# Case study: a helical minibinder on the surface of CsdE

The surface covered by the binder in this study belongs to the sulfur acceptor protein CsdE of *Saliniradius amylolyticus*. It is formed by helices and neighboring loops, and mixes nonpolar side chains with polar and charged ones.

Target sequence: MRQLMLAGKQLAPLTPSEQCDDNEVSGCESQVWLILGGDTHAVQLRAYSTSKIIRGLLAVLMEPLQGQSVEKIQAFDSQAYLQLLGLERHLSQSRASGLNAVVKAIQYRCQSL

Starting binder, a 69-residue minibinder with two helices: HHEESEEEEEELEEEAEEAMRRFLAALRALLREMENRGGGSEEERERIREILQEMAEEFFRMLEMLEEQ

Here is the predicted structure of the unmutated complex.
């Protein structure tokens, strides 16, 4: 049961209508879609990618941001986070750049909440 | 015949998913320790970081195997 719940959280797809151009994040090597919900005190993040690898990376990236305030998300330093985890040595430059683009998109879209 | 290849891919995906779950669990422990703001011991944070980095190596090895299919 826990494995199914965790997999569902990591792998929960967006609907076909949610996989639209308006939700797509530019600057990623694979297609990535991002939807924000909740409110400025507790932002809800939903994201998906057609790449299994990118979905795993999105789960790692979103863990510290999920349910956080806009203020904390705006202050998030993704480069420091990846360095703390030791992930930069495992990521290609394009994957690291793509993850940074996702963080910038989250921070930008928080302005419209 | 692709059936054996598909079974090997499913098994690898299951292993990668399990590695991801272990990695995320360790990540949550680290993030929780950091939220304790100086209240948590530096020794505990370092131990969790070392575990997380070992798991990251395993996880990324599995992801690279999936990508090479």
């Amino acid at each position: 049961m826990r494995q199914l719940m965790l997999a569902g959280k990591q792998l929960a797809p967006l609907t076909p209508s949610e996989q639209c151009d308006d939700n797509e994040v530019s600057g990623c090597e694979s297609q990535v879609w991002l939807i924000l919900g909740g409110d400025t005190h507790a932002v809800q993040l939903r994201a998906y990618s057609t790449s299994k690898i990118i979905r795993g990376l999105l789960a790692v990236l979103m863990e510290p941001l999920q349910g956080q305030s806009v203020e904390k998300i705006q202050a998030f330093d993704s480069q420091a986070y990846l360095q703390l985890l030791g992930l930069e040595r495992h990521l290609s430059q394009s994957r690291a750049s793509g993850l940074n683009a996702v963080v910038k998109a989250i921070q930008y879209r928080c302005q419209s909440l | 015949h692709h059936e054996e290849s598909e079974e090997e891919e499913e098994e690898l995906e299951e292993e990668a998913e399990e590695a991801m779950r272990r990695f995320l669990a360790a990540l949550r422990a680290l993030l929780r320790e950091m939220e304790n703001r100086g209240g948590g011991s530096e020794e505990e944070r370092e131990r969790i970081r070392e575990i997380l980095q070992e798991m990251a190596e395993e996880f990324f090895r599995m992801l690279e195997m999936l990508e090479e299919q």

All structures and outcomes described here were computed, and none was measured. Each trial made one or more swaps in the binder and compared the result with the parent sequence, meaning the best design up to that point.

## Trial 1: Glu17→Tyr

The takeaway for Glu17→Tyr was that predicted binding improved. The starting binder could not be placed on the target with confidence, whereas the variant settled with Tyr17, on its first helix, against the target's Leu11. An aromatic ring probably made a better partner for leucine than a carboxylate did. The swap was carried forward.

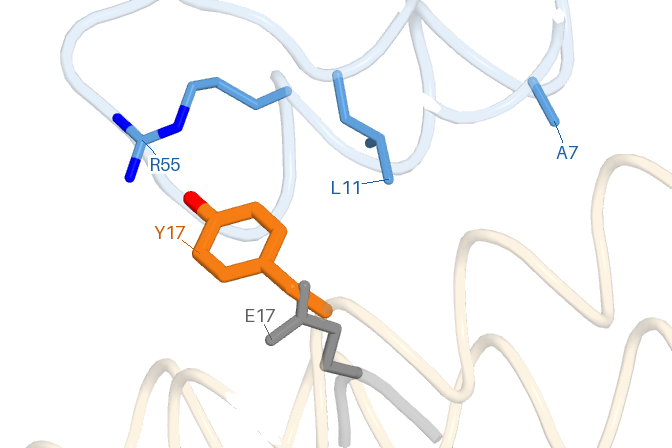
Glu17→Tyr near target Ala7, Leu11 and Arg55, with the old side chain in gray, the new one in orange and target residues in blue. Here and below, any dashes link polar atoms that lie close in one sampled model; the text goes by what most predictions agree on, which may be fewer bonds.

## Trial 2: Arg49→Lys + Phe59→Tyr

The modelled grip of the Arg49→Lys + Phe59→Tyr variant loosened, and its placement became uncertain. On the parent's second helix, Arg49 had rested on target Leu84, and Phe59 on target Gly56 and Val60. A hydroxyl may have been costly to bury on that nonpolar patch, but the two swaps could not be judged separately. Neither was kept.

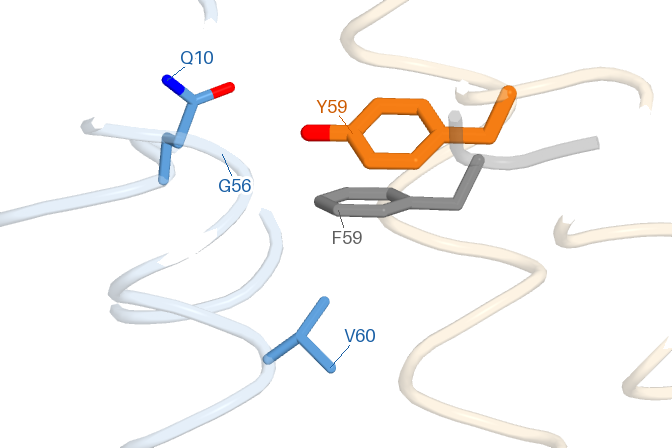
Phe59→Tyr with target Gln10, Gly56 and Val60.

## Trial 3: Leu30→Tyr + Glu57→Leu + Glu67→Gln

With Leu30→Tyr + Glu57→Leu + Glu67→Gln in place, the binder was predicted to outperform the parent sequence. Tyr30, on the first helix, reached target Leu84, where Leu30 had found no lasting partner. On the second helix, Leu57 stayed against target His90 but gave up the glutamate's salt bridge to target Arg89, and Gln67 lay on target Ile53 as Glu67 had.

The binder also shifted. Its Phe23 and Phe60 gained target Leu85 and Leu57, respectively, and its Leu24 moved from target Ala59 and Val60 to Glu63. Added nonpolar packing may have outweighed the lost ion pair. All three swaps were kept, with the credit undivided.

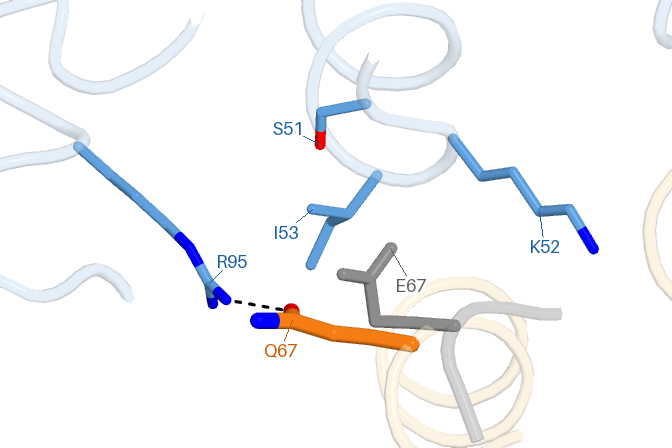
Glu67→Gln with target Ser51, Lys52, Ile53 and Arg95.

## Trial 4: Tyr17→Ala

Following Tyr17→Ala, computed binding was greatly reduced. In this parent the tyrosine lay across Gln3, Leu4 and Met5, near the target's N-terminus, and without it no reliable binding position emerged. A methyl group could not cover the same surface, which suggested that this parent depended on the ring to hold its first helix down. Tyr17 stayed.

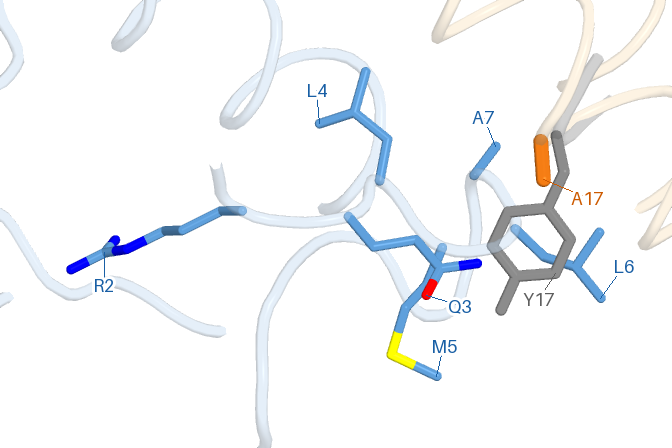
Tyr17→Ala beside the target stretch from Arg2 to Ala7.

## Trial 5: Phe23→Leu + Gln53→Ala + Ala56→Met

Set against the parent sequence, Phe23→Leu + Gln53→Ala + Ala56→Met was predicted to bind far worse, with no dependable placement. All three original residues had touched target Leu85. The binder's Phe23 had also met target Val60, its Ala56 had met target Leu87, and its Gln53 had hydrogen-bonded to the backbone of target Leu84. Losing the ring, losing the amide or crowding the alanine's space could each have been responsible. The variant was dropped.

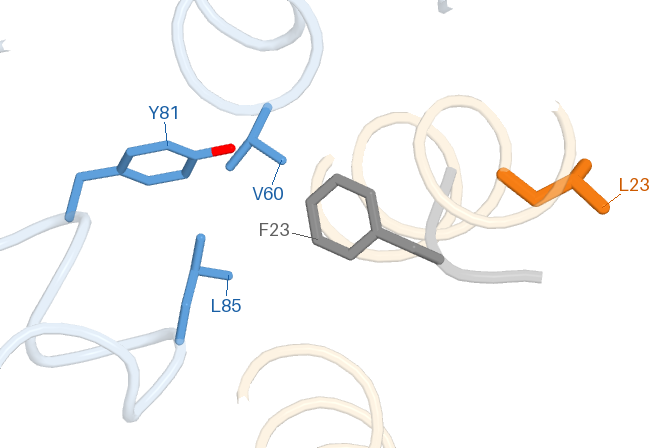
Phe23→Leu, laid onto the earlier design's pose, with target Val60, Tyr81 and Leu85.

## Trial 6: Tyr17→Ala + Met20→Phe

With Tyr17→Ala + Met20→Phe, the binder gripped the target better in the prediction. Ala17 sat against target Gly8 in place of the tyrosine's N-terminal contacts. One helical turn along, Met20 had touched target Leu6, whereas Phe20 lay on target Ala59 and Val60. The binder's Phe59 also picked up target Gln10.

Because Tyr17→Ala alone had done badly in the same parent, Phe20 made the difference. Its ring appeared to supply a new nonpolar anchor that made the tyrosine dispensable. Both swaps were carried forward.

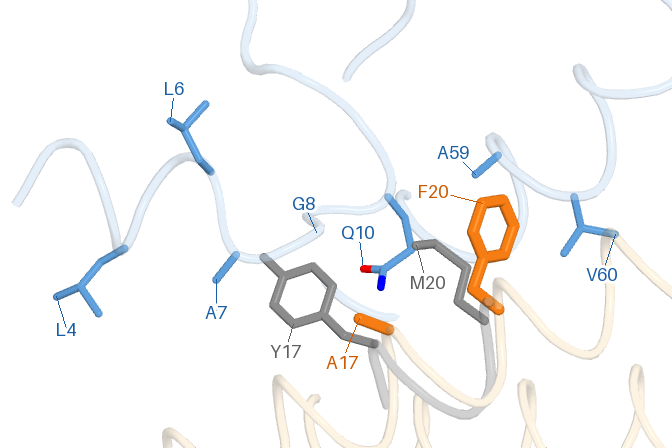
Tyr17→Ala + Met20→Phe with target Leu4, Leu6, Ala7, Gly8, Gln10, Ala59 and Val60.

## Trial 7: Arg49→Leu

The verdict on Arg49→Leu was that predicted binding deteriorated sharply. Leucine met target Leu84 just as arginine had, but the binder's Leu52 lost that same residue and its Ala56 lost target Leu85. These contacts did not fully explain so large a drop. A long, positively charged side chain may have suited this edge of the interface, although Arg49 had shown no salt bridge to the target. The parent was retained.

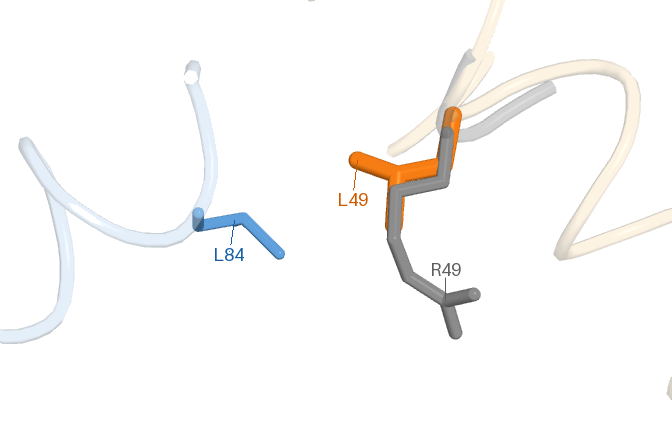
Arg49→Leu beside target Leu84.

## Trial 8: Ala17→Ser + Leu24→Tyr + Gln53→Val

The computed grip of the Ala17→Ser + Leu24→Tyr + Gln53→Val variant loosened greatly. Where Leu24 had simply rested on target Glu63, Tyr24 hydrogen-bonded to it and also reached target Lys9 and Val60. However, Ser17 lost the contact with target Gly8, and Val53 only grazed target Leu84, without the glutamine's backbone hydrogen bond or its packing on target Leu85.

The binder shifted, and its Phe20 left target Ala59. The new contacts apparently did not repay those given up, and the swaps were discarded.

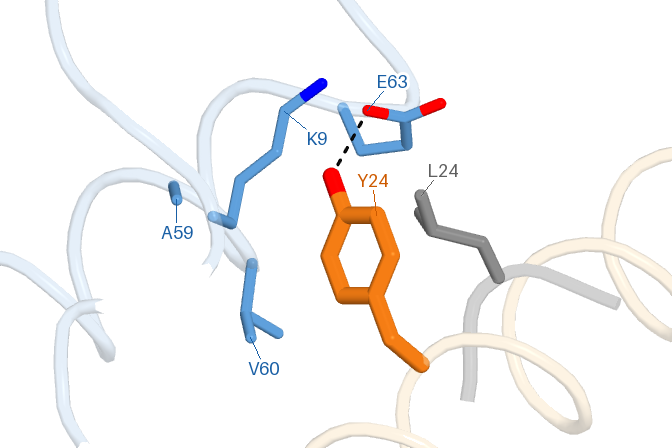
Leu24→Tyr with target Lys9, Ala59, Val60 and Glu63.

## Trial 9: Ala16→Gln + Leu57→Phe + Phe59→Trp

With Ala16→Gln + Leu57→Phe + Phe59→Trp in place, the binder roughly matched the parent sequence in predicted binding. Position 16 still only brushed target Gln10, and position 57 still lay on target His90. Trp59 kept target Gly56 and Val60 while exchanging Gln10 for the target's Leu57.

Elsewhere, the binder's Arg28 and Leu31 gained target Glu63, but its Phe20 lost target Val60 and its Leu52 lost target Leu84 and Leu85. The added bulk seemed to redistribute the packing without net benefit, so the parent stood.

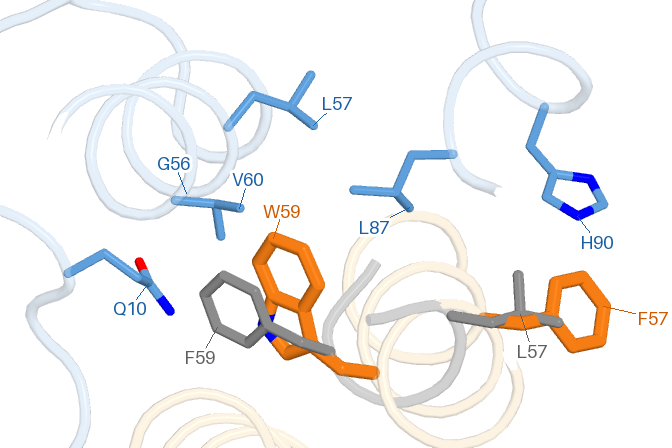
Phe59→Trp + Leu57→Phe with target Gln10, Gly56, Leu57, Val60, Leu87 and His90.

## Trial 10: Leu27→Gly + Leu52→Val + Gln67→Asn

Following Leu27→Gly + Leu52→Val + Gln67→Asn, predicted binding fell steeply and the binder could no longer be positioned reliably. Leu27 had rested on target Glu63, and Leu52 on target Leu84 and Leu85. Gln67 had lain on target Ile53, hydrogen-bonding to its backbone and to target Ser51. Every swap shortened a contacting side chain, and glycine and valine also favor helices less than leucine does, so several causes were plausible. None of the swaps was kept.

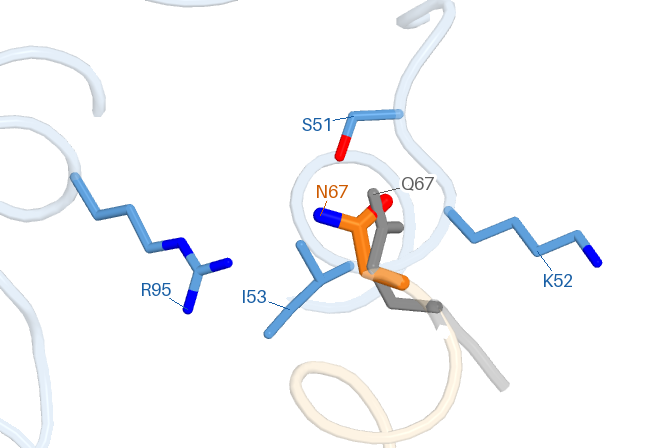
Gln67→Asn, laid onto the earlier design's pose, with target Ser51, Lys52, Ile53 and Arg95.

## Trial 11: Ala16→Phe + Phe20→His + Leu63→Phe

Relative to the parent sequence, Ala16→Phe + Phe20→His + Leu63→Phe came out far worse in modelled binding. Phe16 reached target Ile53, where alanine had only skimmed target Gln10. His20 abandoned target Ala59 and Val60 for a backbone hydrogen bond to target Gly56. Phe63 kept the leucine's partners, target Ile53 and Leu57, but traded Gly56 for Ile54.

The binder moved, and its Phe59 lost target Gln10, Gly56 and Val60. Two bulky additions and a more polar ring probably disrupted the fit along this target helix. The variant was set aside.

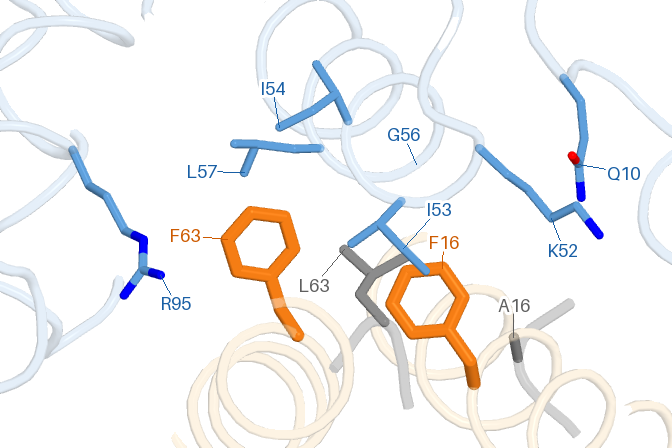
Leu63→Phe + Ala16→Phe with target Gln10, Lys52, Ile53, Ile54, Gly56, Leu57 and Arg95.

## Trial 12: Tyr30→His

With Tyr30→His, the binder was predicted to grip the target far worse, and its position became doubtful. Tyr30 had packed against target Leu84. The smaller, more polar imidazole was presumably a poorer cover for that leucine, so a ring as such was not enough. Tyr30 was retained.

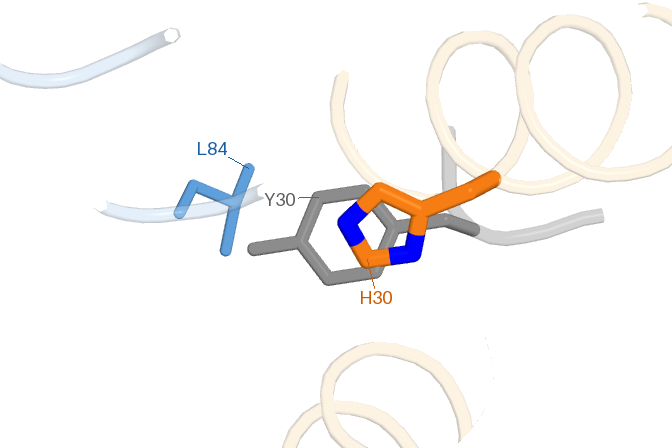
Tyr30→His beside target Leu84.

## Trial 13: Phe20→Gly + Phe23→Ala

The takeaway for Phe20→Gly + Phe23→Ala was that computed binding deteriorated severely, leaving no well-defined complex. The two rings had flanked target Val60, with Phe20 extending to target Ala59 and Phe23 to target Leu85. Removing both likely stripped the first helix of its main nonpolar contact, and glycine may have destabilized the helix too. The parent was unchanged.

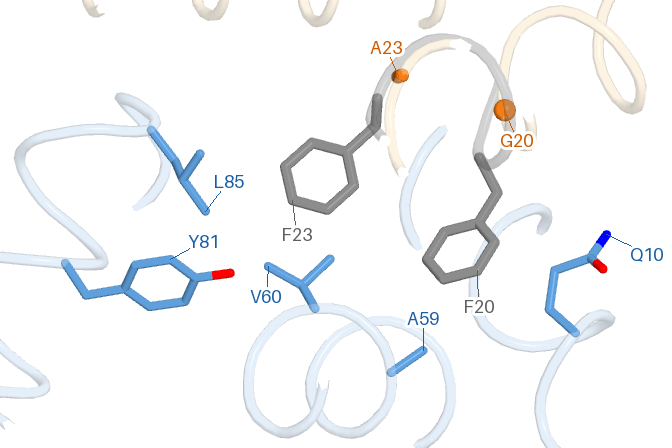
Phe20→Gly + Phe23→Ala with target Gln10, Ala59, Val60, Tyr81 and Leu85.

## Trial 14: Glu64→Gly

The predicted grip of the Glu64→Gly variant loosened drastically, and no trustworthy placement was found. Glu64 had made only glancing contact with target Ile53, too little to account for the result. Glycine may have frayed the end of the second helix, which presented the binder's Leu63 and Gln67, or the negative charge may have mattered. Glu64 stayed.

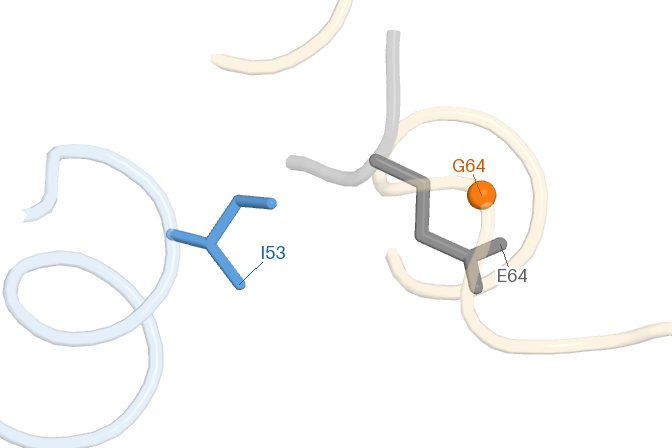
Glu64→Gly beside target Ile53.

## Trial 15: Phe20→Met + Leu63→Met

With Phe20→Met + Leu63→Met in place, the binder underperformed the parent sequence by a wide predicted margin and had no assured position. Phe20 had covered target Ala59 and Val60, while Leu63 had fitted against target Ile53, Gly56 and Leu57. Methionine is nonpolar but flexible, so shape probably mattered at one or both sites. The pairing of Ala17 with Met20 had also fared badly in trial 4. Both swaps were rejected.

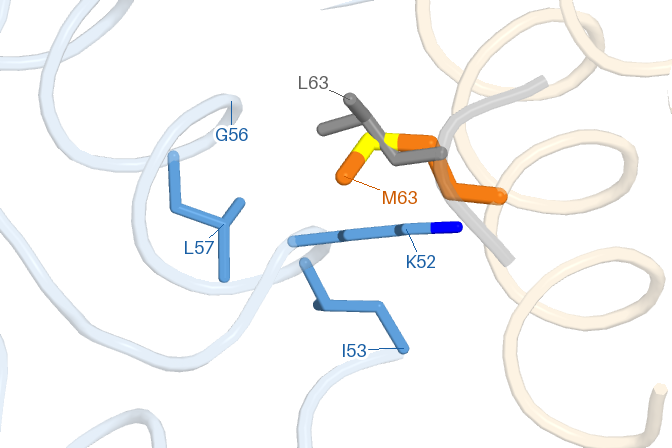
Leu63→Met with target Lys52, Ile53, Gly56 and Leu57.

## Trial 16: Phe20→Lys + Gln67→Lys

Following Phe20→Lys + Gln67→Lys, modelled binding was much reduced. Lys20 left target Val60 and only brushed target Lys9, Gln10 and Ala59. Lys67 still lay on target Ile53, but it lost the glutamine's hydrogen bonds and brought a positive charge close to target Arg95. A new salt bridge from the binder's Glu64 to that arginine apparently could not offset the lost packing and likely repulsion. The parent was kept.

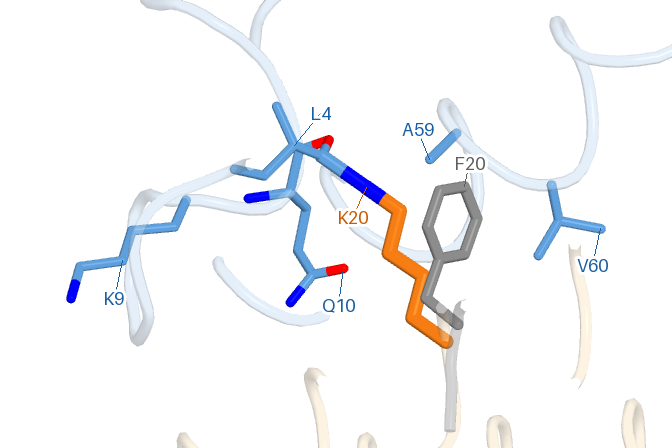
Phe20→Lys with target Leu4, Lys9, Gln10, Ala59 and Val60.

## Trial 17: Arg49→Glu + Phe60→Met + Glu64→Ile

Compared with the parent sequence, Arg49→Glu + Phe60→Met + Glu64→Ile was far worse in predicted binding and could not be docked with confidence. The binder's Phe60 had sat among target Ile53, Leu57, Leu87, His90 and Leu91, which methionine may have fitted less well. The variant also reversed the charge beside target Leu84 and removed the glutamate near target Ile53. Since single swaps at positions 49 and 64 had already been costly, Met60 could not be singled out. Nothing was carried forward.

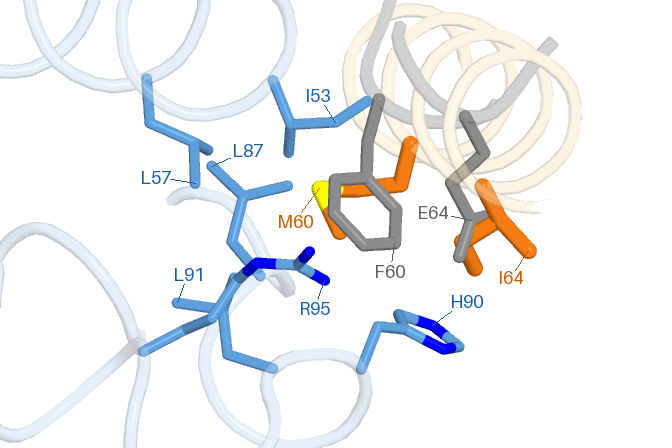
Phe60→Met + Glu64→Ile with target Ile53, Leu57, Leu87, His90, Leu91 and Arg95.

## Trial 18: Arg49→Lys + Phe60→Leu

With Arg49→Lys + Phe60→Leu, the binder was predicted to grip the target better. Lys49 preserved both the positive charge and the contact with target Leu84. Leu60 kept target Leu87, His90 and Leu91 while releasing target Ile53 and Leu57, and the binder's Ala56 lost target Leu85.

The contacts alone did not explain the gain, though leucine may have sat more comfortably than the larger ring. Lys49 had also appeared in trial 2, which hinted that Tyr59 was the problem there, but the parents differed. Both swaps were kept.

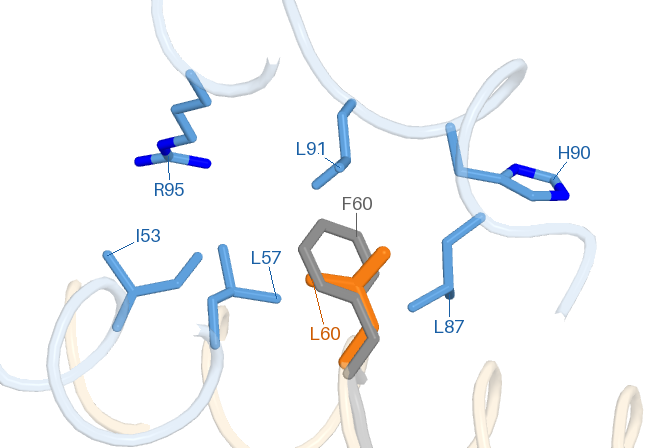
Phe60→Leu with target Ile53, Leu57, Leu87, His90, Leu91 and Arg95.

## The best design

The trial 18 variant was the best overall, with a confidently modelled interface and far better predicted binding than the start. It carried Glu17→Ala + Met20→Phe + Leu30→Tyr + Arg49→Lys + Glu57→Leu + Phe60→Leu + Glu67→Gln.

Final sequence: HHEESEEEEEELEEEAAEAFRRFLAALRAYLREMENRGGGSEEERERIKEILQEMALEFLRMLEMLQEQ

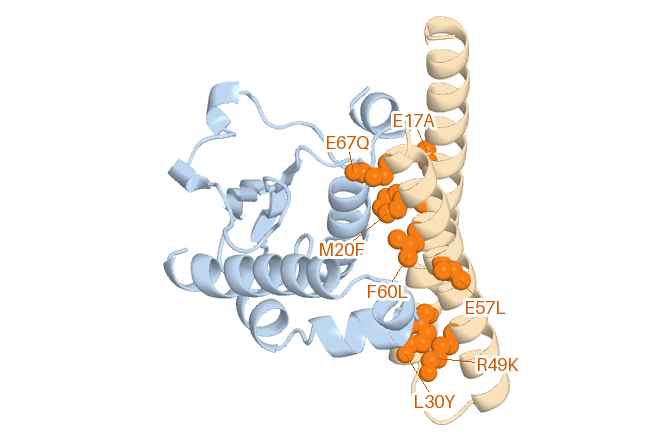
The final complex, with the target in pale blue, the binder in pale orange and the side chains that differ from the start as orange spheres.

## What CsdE wants from a binder

The predictions favored a nonpolar center in which the binder's Phe20, Phe23 and Phe59 surrounded target Val60. Beside it, binder Leu63 covered target Ile53, Gly56 and Leu57, and binder Leu60 met target Leu87, His90 and Leu91, supported by a small Ala56 and a nonpolar residue at 57. Around target Leu84 and Leu85, the preferred binder residues were Tyr30, Leu52 and a long, positively charged side chain at 49.

At the rim, the models favored binder Gln53 and Gln67, whose amides reached the backbone of target Leu84 and Ile53. The final complex also paired the binder's Glu9, Glu13 and Arg28 with target Lys52, Lys9 and Glu63, respectively, although no trial tested those salt bridges directly.

Single swaps argued against histidine at binder position 30, leucine at 49 and glycine at 64. Combined swaps argued, less conclusively, against replacing Phe20, shortening side chains at the interface, or placing a positive charge near target Arg95. Extra bulk and new contacts did not in themselves improve predicted binding, particularly when they came at the expense of packing on target Val60 and Leu85.